A binder to this site on small ribosomal subunit protein bS6 has to cover a chemically mixed surface. Exposed methionine, valine and tryptophan side chains lie among charged ones on a set of β-strands, with a helix alongside. Burying the hydrophobic groups is favorable, but any polar neighbor that loses its water in the process needs a new partner.

The target sequence is: MPISPQGGEKMLKYEVMVILDAALEEAQKESTIEAVKGIIAQDGEVSNVDVWGTRKLAYPIQKKREGYYAVIEFTASPELPKELDRRLKISENVMRHMIVKKDEK

The starting binder, a nanobody, is: QVQLVESGGALVQPGGSLRLSCAASGFTVSGHSMRWYRQAPGKEREWVAGILIFFGLTSYEDSVKGRFTISRDDARNTVYLQMNSLKPEDTAVYYCAKKLPGPRYSGEFYWGQGTQVTVSS

Computed backbone of the complex, before any changes:
């Protein structure tokens, strides 16, 4: 009878960049970033938050030329980035997001 | 330990060009977002340019957009700031910066020692 492989849960490194509407109030920008961290904390761990603030977009999003950028680095099992992507797609305060898996380096 | 060493600052005439270098050690620039700041005498250090490495984005302060270009050379572990059409207002000590990691945004950075750029006739 084969025994399933045993080991700790595989944790990988990821980054998510979120672009918020720059016209949001500062409290809304902060709460949106904290909500993203809260989603990650359900099954992962935030290791770095890097807020870039309002920047001009390379391409307009929803006819806007500016966005509020933040990058969050985290570790998680591969299922979490899928749930994070789903949650961010329906967030009204997030204009765009990108999730990348970090290579070992 | 993280170290950043800026070089390339000089005295130049208005309209001139310079390329600043930031040699990094203790980490690889290919895996990290990097920033340039500057500080004019008697003023606070201000952000100039940044590169968000995994997302393919560069970003610039409005006053330098179209004149300055941030780039990197992963083989040399170095970040550059190409500065064209320099103006007296660009006179400052230029710093390369890397954000300290942390689960909350603290606004803290590793800094280099800076390199002096002076634009005057």
């Amino acid at each position: 009878m084969p025994i399933s492989p045993q080991g700790g849960e595989k944790m990988l490194k990821y980054e998510v960049m979120v672009i918020l509407d720059a016209a949001l109030e500062e409290a809304q920008k902060e709460s949106t970033i904290e909500a993203v961290k809260g989603i990650i904390a359900q099954d992962g761990e935030v290791s770095n938050v890097d807020v870039w603030g309002t920047r001009k977009l390379a391409y307009p999003i929803q006819k806007k030329r500016e966005g509020y950028y933040a990058v969050i680095e985290f570790t998680a099992s591969p299922e979490l980035p899928k749930e994070l992507d789903r949650r961010l797609k329906i967030s009204e305060n997030v204009m765009r997001h990108m999730i990348v898996k970090k290579d070992e380096k | 330990q993280v170290q950043l060493v800026e070089s390339g600052g000089a005295l130049v005439q208005p309209g001139g060009s310079l390329r600043l270098s930031c040699a990094a050690s203790g980490f690889t620039v290919s895996g990290h977002s990097m920033r340039w700041y500057r500080q004019a005498p008697g003023k606070e250090r201000e952000w100039v340019a940044g590169i968000l490495i995994f997302f393919g984005l560069t970003s610039y302060e409005d006053s330098v957009k179209g004149r300055f270009t941030i780039s990197r050379d992963d083989a040399r572990n170095t970040v550059y700031l190409q500065m064209n059409s320099l103006k007296p207002e660009d006179t400052a000590v230029y710093y390369c910066a890397k954000k300290l990691p942390g689960p909350r945004y603290s606004g803290e950075f590793y800094w280099g020692q800076g390199t002096q750029v002076t634009v005057s006739s």

Residues are numbered sequentially along each chain, not by an antibody scheme. All structures and binding outcomes here come from computation, not measurement. Each trial mutates the best design so far, which is called the template.

The first trial changes Phe54 to Ser in CDR2, and predicted affinity rises. The phenylalanine lies against target Glu15 and Val100, whereas serine hydrogen-bonds to Glu15. A hydroxyl is probably a better neighbor for that carboxylate than a ring is. In addition, binder Arg35 gains a hydrogen bond to the backbone of target Val51, and binder Phe55 reaches target Val16. This variant becomes the template.

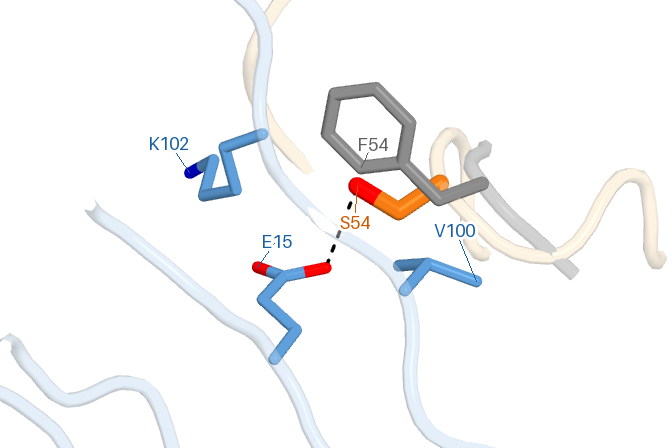
Phe54 to Ser, with the old side chain in gray, the new one in orange, and target Glu15, Val100 and Lys102 in blue. These views use one predicted model apiece and draw its polar contacts as dashes; the description keeps to bonds found in a majority of the models.

Mutating Pro103 to Gly in CDR3 makes predicted binding much weaker. The backbone hydrogen bond to target Lys37 survives, but the proline's contact with target Val46 goes. Binder Arg35 also loses its new hydrogen bond, and binder Tyr105 its contact with target Val49. Glycine may loosen a loop that the proline ring holds in shape.

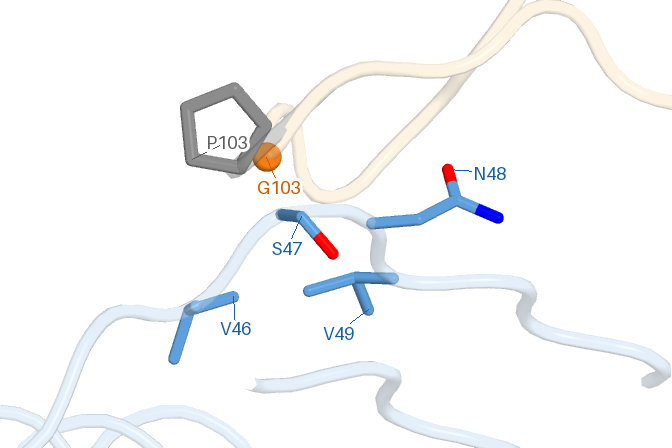
Pro103 to Gly, beside target Val46, Ser47, Asn48 and Val49.

With Ser33 to Val in CDR1, predicted affinity falls sharply. Both side chains rest on target Trp52, but the surrounding contacts shift. Binder Ser59 and Lys99 pick up packing on target Trp52 and Val49, respectively, while binder Arg35 and Pro103 let go of target Val51 and Val46. The branched valine may be too bulky for this spot.

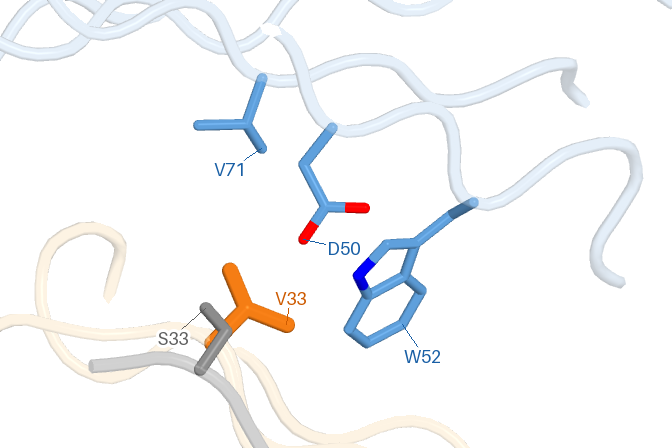
Ser33 to Val, with target Asp50, Trp52 and Val71.

Two CDR3 mutations together, Leu100 to Val and Arg104 to Gly, are expected to enhance affinity. Before and after, position 100 only grazes target Asn48, and position 104 target Lys37 and Val49. The main change is at binder Tyr105, which gives up target Val49, settles against Glu30 and Ile33 on the target helix, and hydrogen-bonds to target Tyr68. Binder Pro103 meanwhile leaves target Val46. The loop seems to reseat itself, though neither mutation can be credited alone. Both are carried forward.

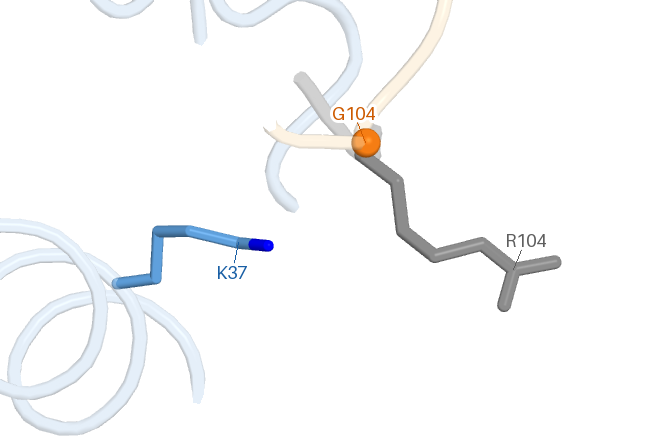
Arg104 to Gly, near target Lys37.

Changing Gly31 to Asn in CDR1 leaves predicted affinity about level. Either residue hydrogen-bonds to target Lys102 through its backbone, so the added amide appears to contribute little. The template keeps glycine.

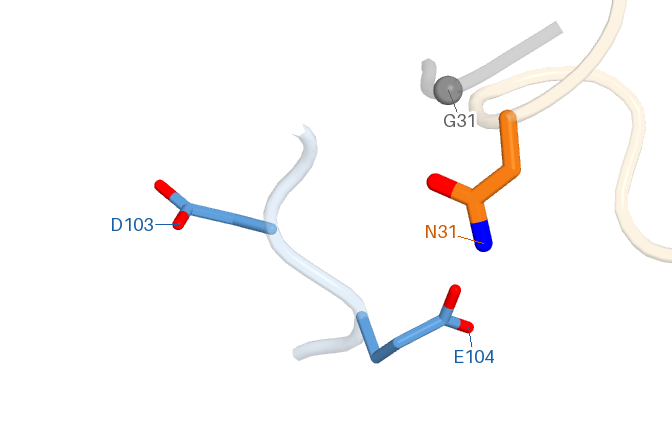
Gly31 to Asn, with target Asp103 and Glu104.

Pairing Gly31 to Thr with Tyr105 to Asp also makes little difference to predicted binding. Threonine loses the bond to target Lys102. Aspartate keeps contact with target Val51 but forfeits the tyrosine's contacts with target Glu30, Ile33 and Tyr68. The contacts do not explain why these losses cost so little, and the template is unchanged.

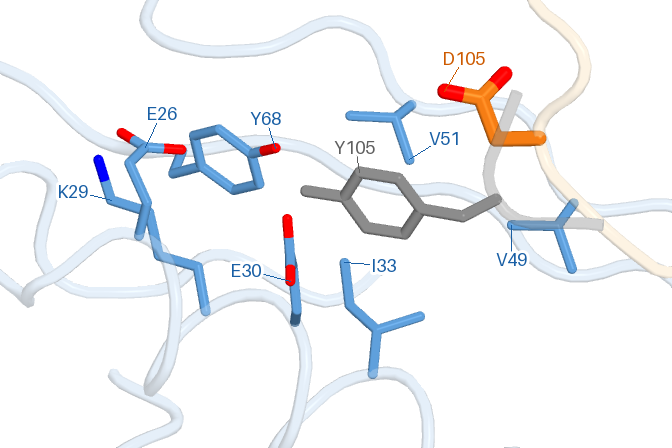
Tyr105 to Asp, among target residues including Glu30, Ile33, Val51 and Tyr68.

Leu52 to Ser, in CDR2, is far inferior by the score. The binder's leucine lies against the target's Trp52, and with serine the complex can no longer be modelled reliably. A small polar side chain presumably cannot replace the hydrophobic cover that leucine gives the indole.

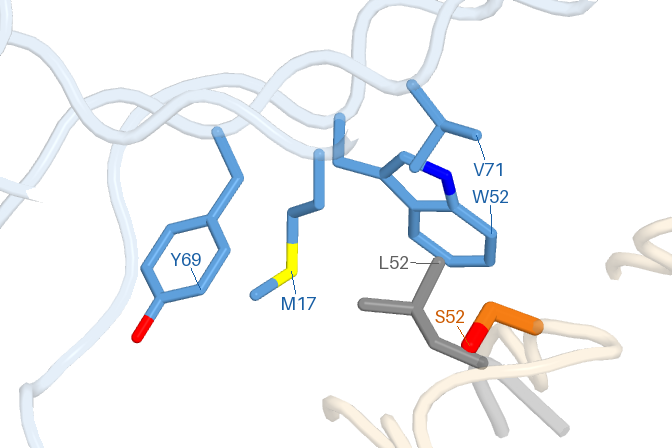
Leu52 to Ser, with target Met17, Trp52, Tyr69 and Val71.

The next trial combines Phe55 to Tyr in CDR2 with Pro103 to Val, and predicted affinity holds roughly steady. The phenylalanine sits on a largely hydrophobic patch formed by target Glu15, Val16, Met17, Val71, Met98 and Val100. Tyrosine keeps all but Val16 and hydrogen-bonds to the Met17 backbone. Valine retains the bond to target Lys37 and touches target Val46 and Ser47. Nearby, binder Tyr105 gains packing on target Tyr68, but binder Gly102 loses its backbone bond to Ser47. Gains and losses may cancel, and neither mutation is kept.

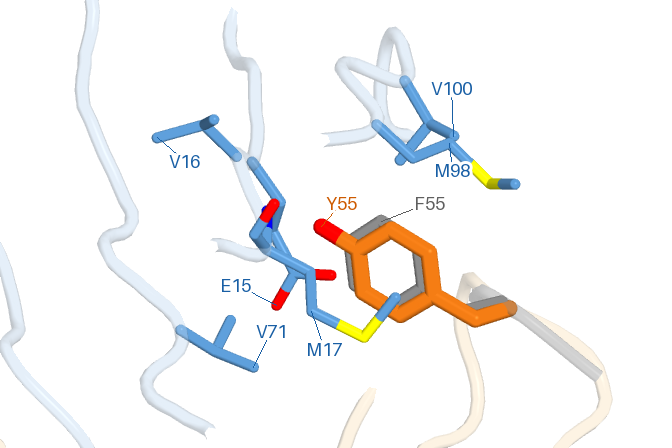
Phe55 to Tyr, with target Glu15, Val16, Met17, Val71, Met98 and Val100.

Pro101 to His in CDR3 is expected to reduce affinity greatly. Proline rests against target Asn48, while the histidine variant has no dependable placement on the target. The larger ring may not fit, or the loop may need proline's restricted backbone.

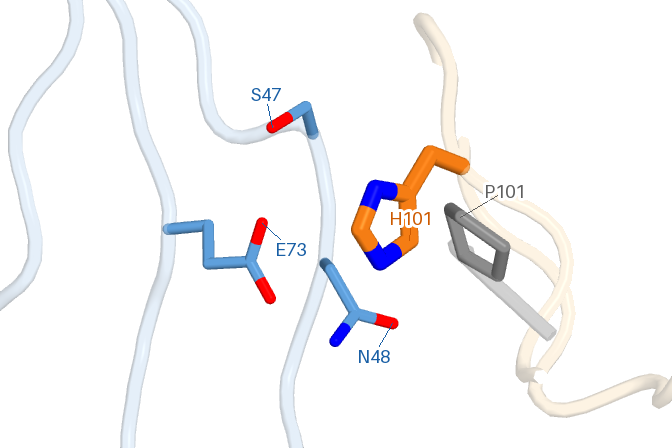
Pro101 to His, near target Ser47, Asn48 and Glu73.

Predicted binding is far weaker when Leu52 to Pro is combined with Gly102 to Leu in CDR3. In the template, the glycine pairs backbone to backbone with target Ser47 and Val49, much as another strand would, and also bonds to target Asn48. The variant yields no trustworthy complex. Disturbing either this pairing or binder Leu52's contact with target Trp52 could be responsible.

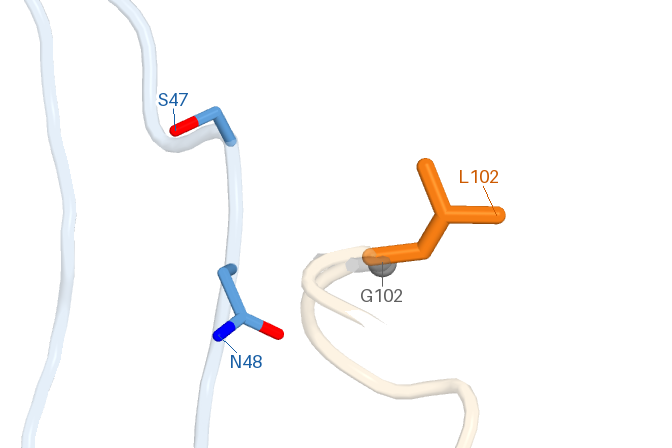
Gly102 to Leu, laid onto the template's pose beside target Ser47 and Asn48.

On changing Arg35 to Phe in CDR1, predicted affinity falls steeply. Arginine forms a salt bridge with target Asp50 and lies against target Trp52, and without it no convincing binding mode emerges. Phenylalanine could in principle pack on the indole, but it offers nothing to the carboxylate, which suggests that the charge matters.

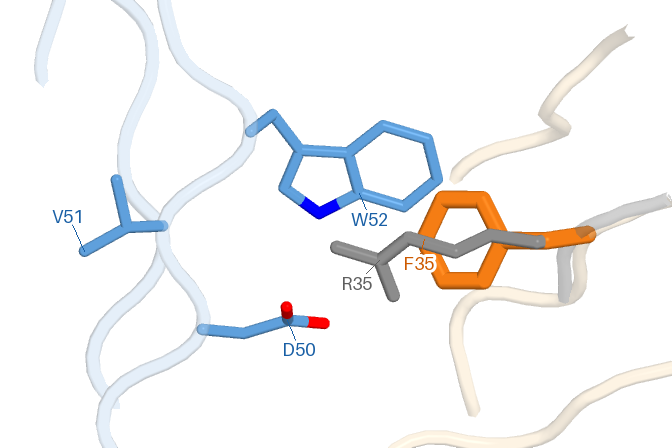
Arg35 to Phe, superposed on the template's pose with target Asp50, Val51 and Trp52.

A variant carrying both Gly102 to Leu and Pro103 to Ser is markedly inferior by the score. The original residues use their backbones to hold the target strand and target Lys37, and the mutant's position on the target is uncertain. Added bulk at 102 and lost rigidity at 103 are both plausible causes, and this trial cannot separate them.

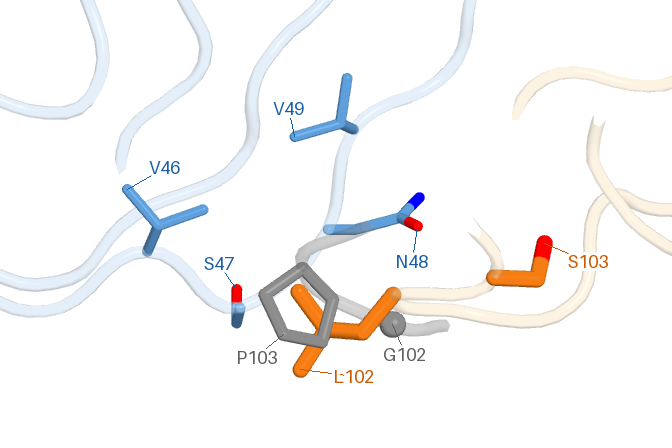
Gly102 to Leu and Pro103 to Ser, alongside target Val46 through Val49.

Lys99 to Thr in CDR3 gives much weaker predicted binding. Lysine hydrogen-bonds to target Asn48 and the backbone of target Val49, and lies along target Asp50. No reliable complex is obtained with threonine, which is uncharged and probably too short to reach these partners.

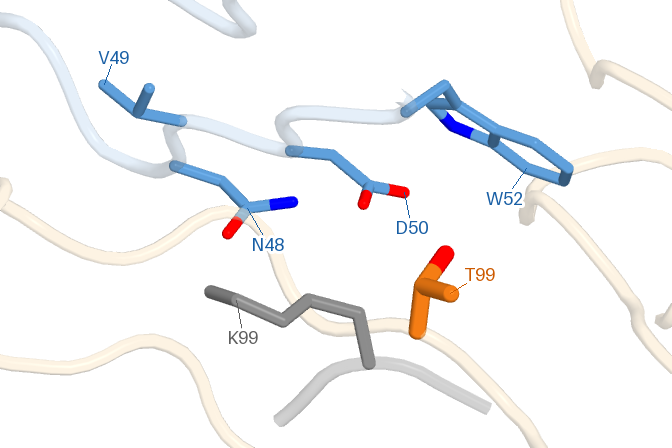
Lys99 to Thr, overlaid on the template's pose with target Asn48, Val49, Asp50 and Trp52.

When Gly31 to Ser is combined with Ile51 to Val in CDR2, predicted affinity rises. Serine only brushes target Lys102, to which the glycine makes a backbone hydrogen bond, and binder residue 51 is at the fringe of target Trp52 either way. These contacts do not account for the gain, nor can it be assigned to one mutation. Both enter the template.

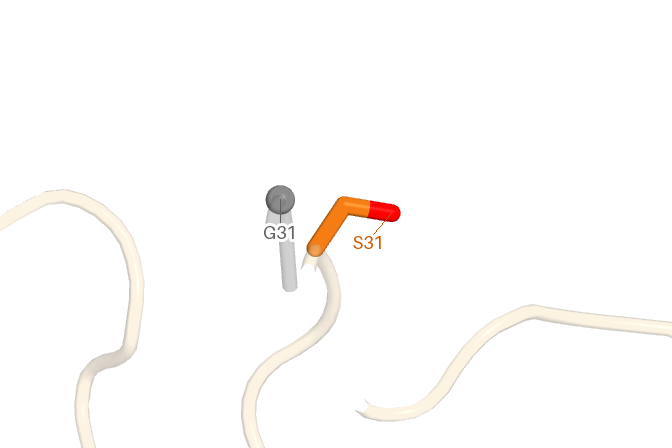
Gly31 to Ser, with no target residue close enough to be drawn.

Ser54 to Gly together with Tyr105 to Trp is expected to reduce affinity substantially. Glycine gives up the hydrogen bond to target Glu15, and binder Arg35 loses its bond to the backbone of target Val51. Tryptophan preserves the packing on target Glu30, Ile33 and Val51, but bonds to target Glu34 instead of Tyr68. A cost from losing the serine hydroxyl would fit the first trial, although the larger ring may also contribute.

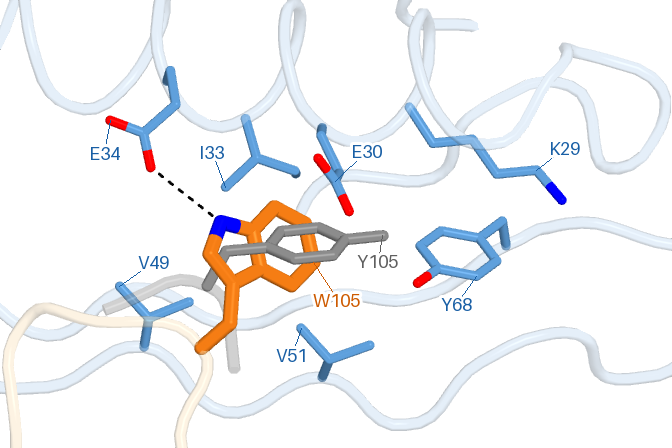
Tyr105 to Trp, among target residues including Glu30, Ile33, Glu34, Val51 and Tyr68.

With Gly102 to Gln alone, predicted binding is weaker. The backbone bonds to target Ser47, Asn48 and Val49 all persist, and binder Pro101 and Pro103 even gain packing on target Asn48 and Val46, respectively. The contacts therefore offer no explanation, though glycine may adopt this loop conformation with less strain.

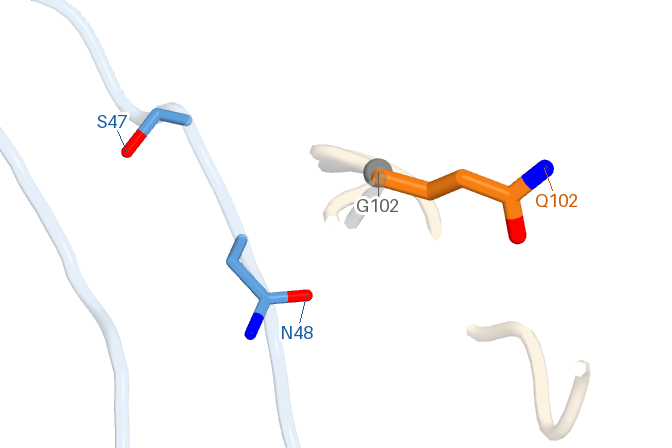
Gly102 to Gln, next to target Ser47 and Asn48.

The best design overall carries Gly31 to Ser, Ile51 to Val, Phe54 to Ser, Leu100 to Val and Arg104 to Gly. Its predicted binding is far stronger than that of the starting nanobody, and its interface is modelled with confidence.

Its sequence is: QVQLVESGGALVQPGGSLRLSCAASGFTVSSHSMRWYRQAPGKEREWVAGVLISFGLTSYEDSVKGRFTISRDDARNTVYLQMNSLKPEDTAVYYCAKKVPGPGYSGEFYWGQGTQVTVSS

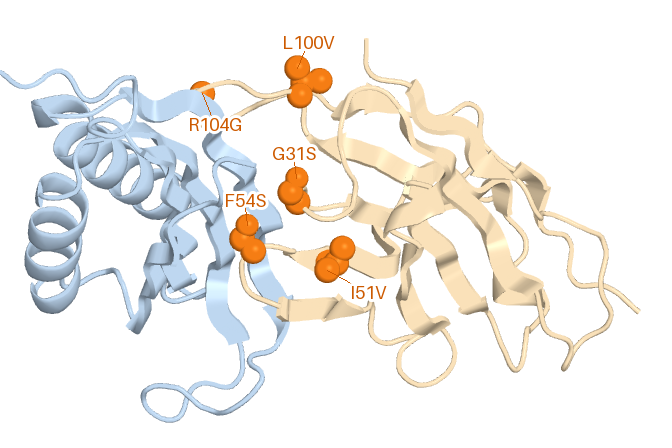
The whole final complex, with the target in pale blue, the binder in pale orange, and side chains that differ from the start as orange spheres.

The predictions favor a binder that surrounds target Trp52 with a small Ser33, a hydrophobic Leu52 and an Arg35 that also pairs with target Asp50. In CDR2 they favor a small hydrogen-bonding residue at 54 facing target Glu15, while an aromatic ring at 55 covers the patch around target Met17 and Met98. Along the target strand from Ser47 to Asp50, they favor a CDR3 with a long, cationic Lys99, proline at 101 and glycine at 102. Binder position 103 is served by proline, or by valine in the one pairing tried. Binder Tyr105 reaches the target helix, though the evidence that it is needed is mixed.

The changes to avoid, by the same predictions, are added bulk at binder positions 33, 101 and 102, glycine at 103, a small polar residue at 52, and loss of the positive side chains at 35 and 99.